# Designing a minibinder for a YCII-related domain protein

An arginine on a loop of the target, a YCII-related domain protein from Pacificibacter, offers a binder both a positive charge to pair with and a long side chain to pack against. The starting design is an 80-residue minibinder that meets this site mainly with its strands.

Target sequence: MSIIPADQNLFYVDIEYKVALDQVAPYLEAHLAFVDEGYARGFFLASGPKVPRSGGSILATAPERGLLEEFLARDPFVTHGLITLILTEFTPRRTVAGL

Starting binder: MKTYKVKLRTKSGKLNDDFGYIIVRKNGEPILYALNMQKKGGNYEIDIVAPADLSKEEVAKLFLEEAKKIDPTAESVEIE

The predicted pose of the binder on its target:
């Protein structure tokens, strides 16, 4: 059984904070609800703060890039202009077993 | 509001939270945000956003009290 659905690409969502954390913190609860929705819909596979802690990372999968882009645009951190987001797509031609 | 870099020590090293954030509330209103949690063994490195009129001692106390509700083995908070 594969964690990545057949014929779906992987996406790396690279997030950098554009503003100081005191501007980010008030939106944290809404953002985490958005992240929960990403997991519930099957888009998000892993996520967390970067090292060093300049932003965050999300590993995602989707049937189409556009579906994921539409979903990511709803992130409160995006809609309030708090982050820079770069989306990189790749085809997982080789994985460890079970992905 | 002020941002602090904080180290939290626990015996378990297994603070169980979603995405590594903690919000301390007073009368239903958020007064302190802990985010960007990075686990390093029995320690956690965290960014805390708190009102500038709270002393470091008050911030550490408030955060530790809340952390203990999640992981009773939380022992100490050190603010840099």
């Amino acid at each position: 059984m594969s964690i990545i659905p057949a014929d779906q690409n992987l996406f790396y969502v690279d997030i950098e904070y554009k503003v100081a954390l005191d501007q980010v913190a008030p939106y944290l609860e809404a953002h985490l609800a958005f992240v929960d929705e990403g997991y519930a819909r099957g888009f998000f596979l892993a996520s967390g703060p970067k090292v060093p802690r300049s932003g965050g990372s999300i590993l995602a999968t989707a049937p189409e890039r556009g579906l994921l882009e539409e979903f990511l645009a709803r992130d409160p951190f995006v809609t309030h202009g708090l982050i820079t987001l770069i989306l990189t797509e790749f085809t997982p031609r080789r994985t460890v077993a079970g992905l | 509001m002020k941002t602090y870099k904080v180290k939290l020590r626990t015996k378990s090293g297994k603070l169980n939270d979603d995405f590594g954030y903690i919000i301390v509330r007073k009368n239903g209103e958020p007064i302190l945000y802990a985010l960007n949690m990075q686990k390093k063994g029995g320690n956690y490195e965290i960014d805390i956003v708190a009102p500038a009129d709270l002393s470091k001692e008050e911030v550490a106390k408030l955060f530790l009290e809340e952390a203990k509700k999640i992981d009773p083995t939380a022992e100490s908070v050190e603010i840099e």

That arginine, Arg53, initially forms salt bridges with binder Glu45 and Asp47. Nearby, binder Asn36 hydrogen-bonds to target Tyr17, while other side chains cover the target's helical surface from Leu21 to Leu32. All structures and outcomes here are predictions from modeled complexes, not measurements.

## 1. Q38V

The replacement Q38V, in the binder's fourth strand, is predicted to be advantageous. Glutamine rests against target Val51 and Arg53; valine keeps both neighbors and adds Pro49. A compact, nonpolar side chain probably suits this proline and valine surface better than an amide does. The variant becomes the current lead.

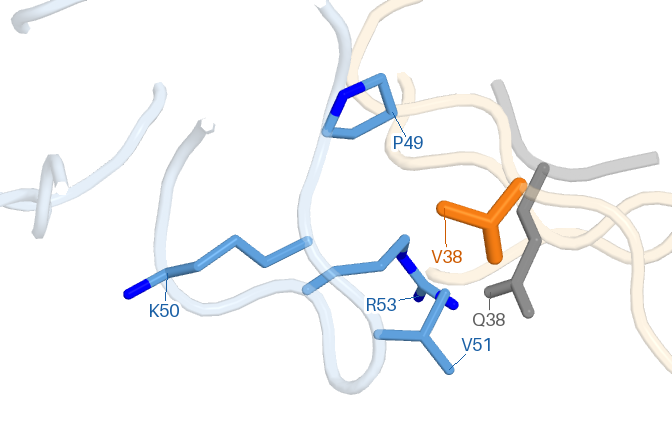
Q38V beside target Pro49, Val51 and Arg53, with the old side chain gray, the new one orange and target residues blue. Throughout, dashed lines are the polar contacts of just the one model drawn; the discussion ignores those that don't recur across predictions.

## 2. Y33R

With Y33R in the third strand, the design is predicted to bind worse. In the current lead, Tyr33 lies against target Ala25 and Leu28. Arginine stays on Ala25 and hydrogen-bonds to its backbone, but loses Leu28. The new bond apparently cannot compensate for the ring's packing, so tyrosine stays.

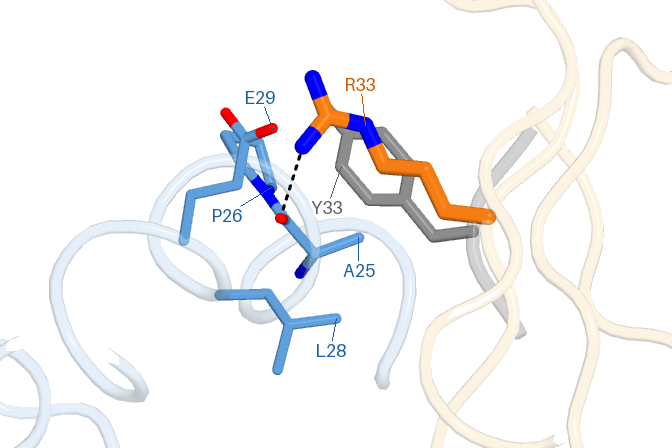
Y33R near target Ala25, Pro26, Leu28 and Glu29.

## 3. L35M

L35M, also in the third strand, is expected to help. Leucine contacts target Leu28, whereas methionine reaches Val24 and Ala25 as well. Its longer, flexible side chain may follow the helical surface more closely. Met35 joins Val38 in the current lead.

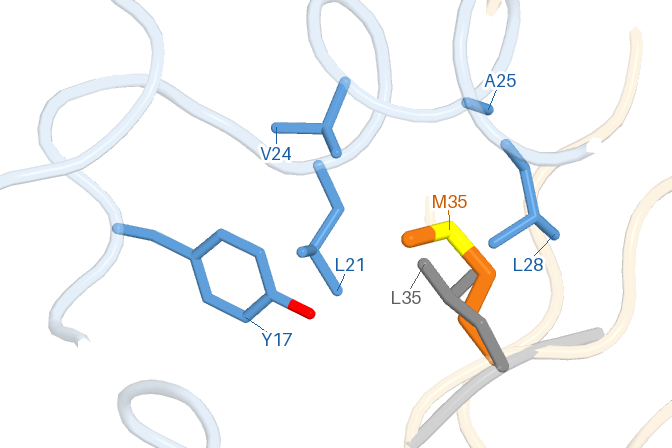
L35M among target Val24, Ala25 and Leu28.

## 4. V38Y

V38Y is predicted to be strongly damaging. Tyrosine retains target Val51 and Arg53 and hydrogen-bonds to the latter, but gives up Pro49. Elsewhere, binder Asp47 gains packing against Arg53 while binder Thr3 leaves target Leu21, suggesting that the bulky ring shifts the fit. Val38 is retained.

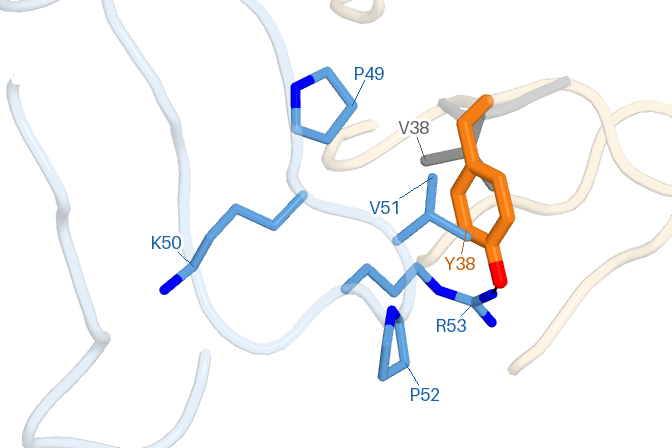
V38Y beside the target segment from Pro49 to Arg53.

## 5. M1Y, T3K, V38F and D47I

The variant combining M1Y, T3K, V38F and D47I is predicted to bind far worse. It cannot be placed reliably on the target, so its contacts are unknown. In the current lead, Met1 grazes target Asp22, and Thr3 and Asp47 touch target Leu21. Removing the charge that pairs with Arg53 and putting another ring at position 38 are plausible costs, though neither is isolated. The set is discarded.

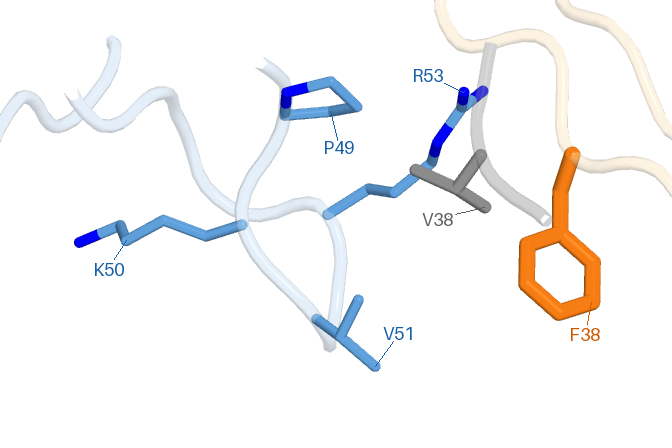
V38F near target Pro49, Val51 and Arg53.

## 6. R25H, N36D, E45D and D47Y

Together, R25H, N36D, E45D and D47Y are expected to hurt. At binder position 25, a salt bridge to target Glu29 becomes a hydrogen bond. Binder Asp36 keeps the bond to Tyr17 and adds contact with Pro49. Target Arg53 receives backbone hydrogen bonds from positions 36 and 45 and packing from Tyr47, but its salt bridges to positions 45 and 47 disappear. Lost charge pairing may outweigh the gains, and the current lead stands.

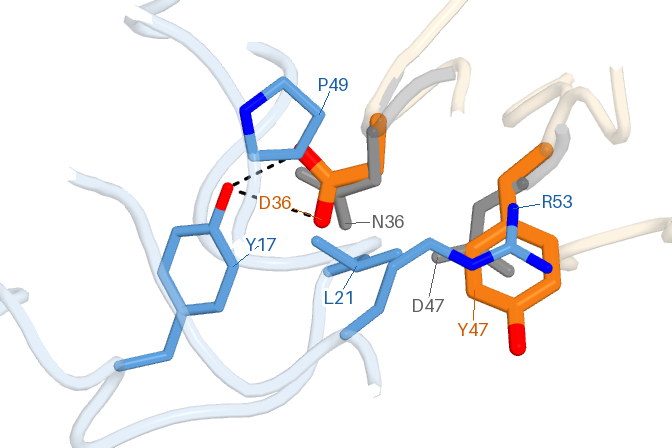
N36D and D47Y with target Tyr17, Leu21, Pro49 and Arg53.

## 7. D17A, Y33M, N36L and V38E

The combination D17A, Y33M, N36L and V38E is predicted to be highly deleterious and is dropped. No dependable complex emerges. Binder Asp17 has no stable contact to lose, but the other replacements remove the Tyr33 ring, remove the amide facing target Tyr17, and put a charge beside target Pro49 and Val51. Any of these could contribute.

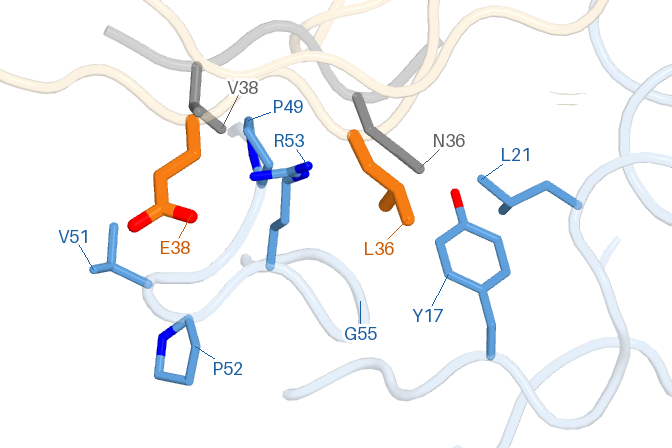
N36L and V38E near target Tyr17, Pro49, Val51 and Arg53.

## 8. Y33E

On its own, Y33E is expected to hurt greatly. Glutamate touches target Ala25 but not Leu28, and binder Met35 loses target Val24. As with arginine, a charged side chain seems a poor substitute for an aromatic ring on this nonpolar patch. Tyr33 remains.

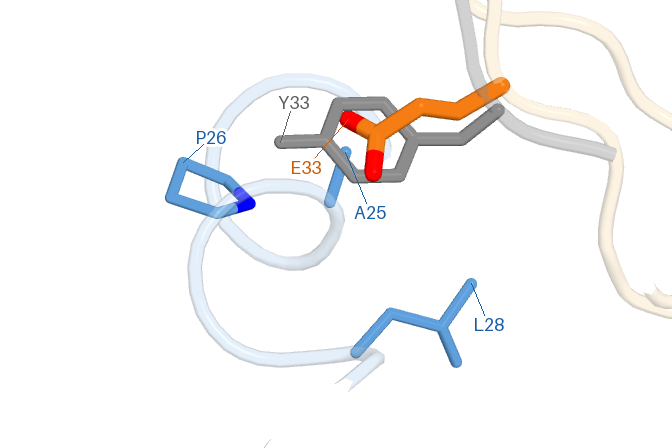
Y33E beside target Ala25, Pro26 and Leu28.

## 9. R25E, Y33S, N36Y and D47E

A variant carrying R25E, Y33S, N36Y and D47E is predicted to bind much worse. Its position on the target is uncertain, leaving only the old contacts as clues. R25E reverses the charge facing target Glu29, Y33S removes the ring from Ala25 and Leu28, and the other replacements enlarge side chains beside Tyr17 and Arg53. None is carried forward.

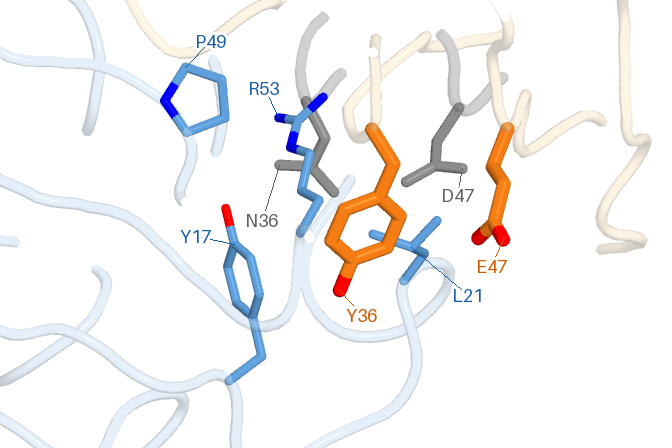
N36Y and D47E with target Tyr17, Leu21, Pro49 and Arg53.

## 10. V6A, K40I, I46A and P51K

V6A, K40I, I46A and P51K are jointly predicted to be beneficial. In the fourth strand, Ile40 settles against target Val51, where lysine had no lasting contact. Binder positions 6 and 51 still lack steady partners, and position 46 still only brushes Arg53.

Elsewhere, binder Tyr21 gains target Leu28 and binder Asp47 packs against Arg53, while Tyr33 loses Leu28 and Met35 loses both Val24 and Leu28. Extra nonpolar cover for Val51 is a reasonable explanation, but no single replacement can be credited. All four enter the current lead.

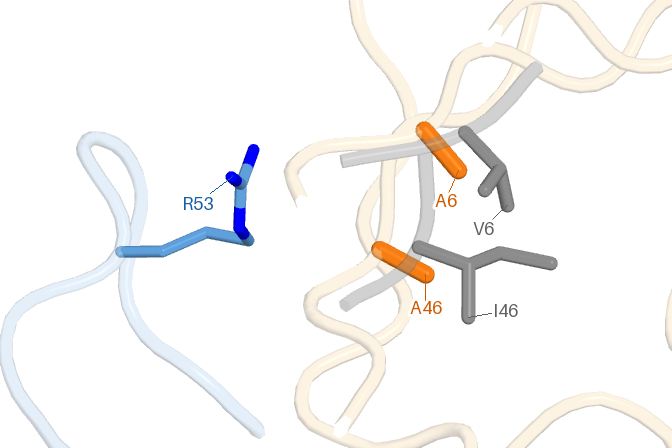
I46A and V6A, shown with target Arg53.

## 11. Y33R, M37S, I40V and V49D

Combining Y33R, M37S, I40V and V49D is predicted to be severely damaging, and the model finds no trustworthy arrangement. Y33R is already unfavorable alone, and V49D puts an acid where valine meets target Leu21, Ala25 and the acidic Asp22, possibly causing repulsion. The other replacements shorten side chains near target Pro49 and Val51. The current lead is unchanged.

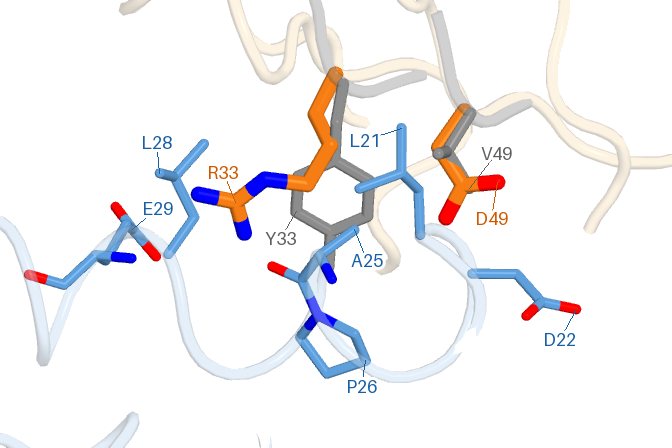
Y33R and V49D, with the variant overlaid on the earlier design's pose, near target Leu21, Asp22, Ala25 and Leu28.

## 12. I23M, M35G, D47Y and V49I

With I23M, M35G, D47Y and V49I, the design is predicted to bind far worse and is set aside. Its contacts cannot be assigned with confidence. Glycine removes the side chain touching target Ala25, and tyrosine cannot form a salt bridge with Arg53. The replacements facing target Glu29 and Leu21, at positions 23 and 49, look milder but may also matter.

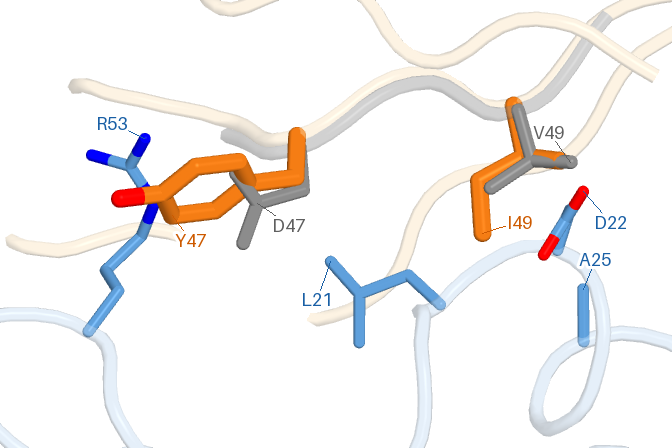
D47Y and V49I, with the variant overlaid on the earlier design's pose, near target Leu21, Asp22, Ala25 and Arg53.

## 13. N36V

The loop replacement N36V is predicted to be strongly deleterious. Asparagine hydrogen-bonds to target Tyr17 and nestles against Tyr17 and Arg53; valine offers only a backbone hydrogen bond to Arg53. The interface also rearranges: binder Val38 loses Pro49 and Arg53, and Met35 moves from Ala25 toward Leu21 and Arg53. Asn36 probably helps hold the binder in register, and it is kept.

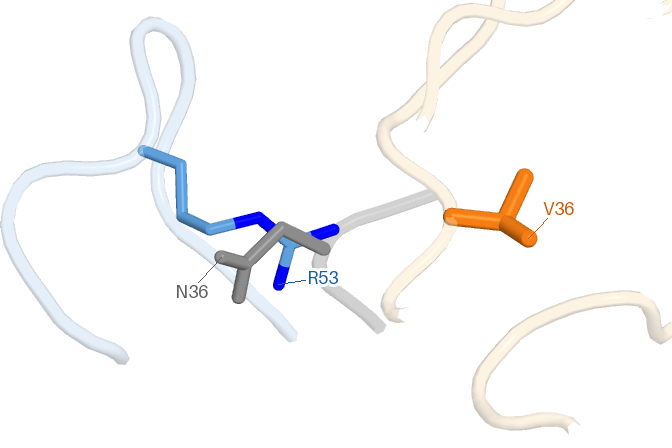
N36V beside target Arg53, with the old binder overlaid on the new pose.

## 14. F19E

F19E, in a binder loop, is predicted to be neutral. Phenylalanine has no consistent target partner. Glutamate comes near the like-charged target Asp36, while binder Met35 regains Val24. Any repulsion appears small or offset, and the current lead keeps Phe19.

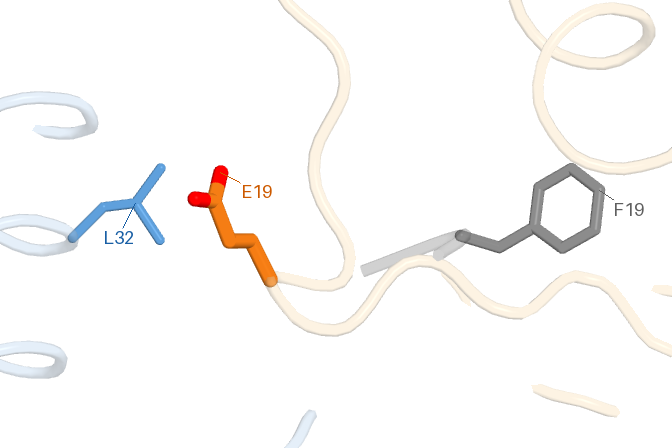
F19E near target Leu32, with the old binder overlaid on the new pose.

## 15. D17R

D17R, another loop replacement, is predicted to be advantageous. Neither side chain holds a steady contact with the target, so the contacts do not explain the gain. Arg17 is adopted into the current lead.

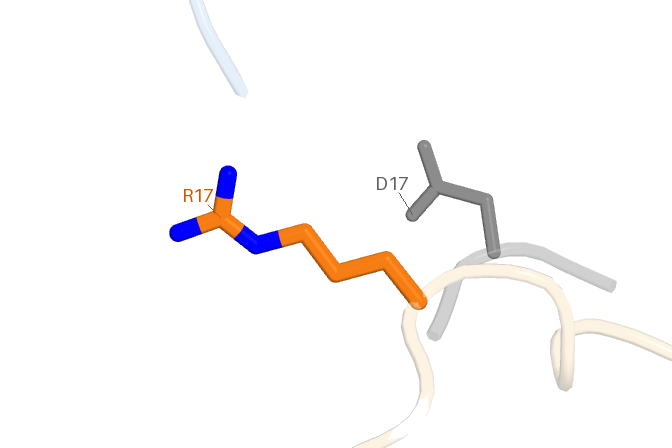
D17R, with no target residue close enough to be drawn.

## 16. K39R

K39R, in the fourth strand, is predicted to be tolerated, with no clear gain or loss. Lysine and arginine share a charge and both merely skim target Val51, which may explain the indifference. Lys39 stays.

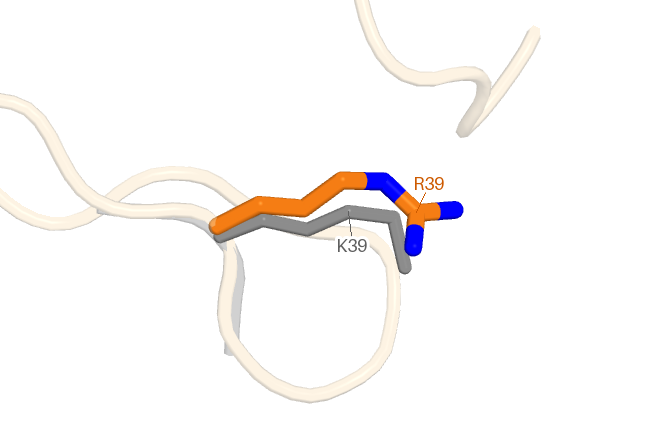
K39R, with no target residue near enough to appear.

## What this target wants from a binder

The best design overall is variant 15, carrying V6A, D17R, L35M, Q38V, K40I, I46A and P51K. It is predicted to bind far better than the start, and its interface is modeled with confidence.

Final binder: MKTYKAKLRTKSGKLNRDFGYIIVRKNGEPILYAMNMVKIGGNYEADIVAKADLSKEEVAKLFLEEAKKIDPTAESVEIE

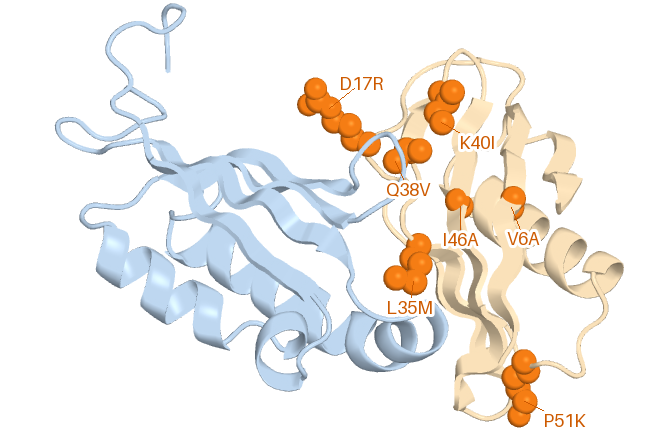
The final complex, with the target pale blue, the binder pale orange and side chains that differ from the start as orange spheres.

Around target Arg53, the predictions favor keeping binder Asn36, which also hydrogen-bonds to Tyr17, and the acids Glu45 and Asp47, although evidence for the acids comes only from combined replacements. Target Pro49 and Val51 appear to prefer aliphatic partners: a compact valine at binder position 38 and, less certainly, isoleucine at 40.

Along the helical surface, the predictions favor aromatic Tyr33 and flexible, nonpolar Met35, both against target Ala25 in the final model. Binder Val49 covers Leu21, Asp22 and Ala25, and binder Tyr21 meets Leu32. Target Glu29 receives packing from Ile23 and a complementary charge from Arg25.

The clearest predicted liabilities in the binder are a charge at position 33, a bulky ring at 38, and valine in place of the amide at 36. The predictions also discourage trading established packing or salt bridges for a new hydrogen bond.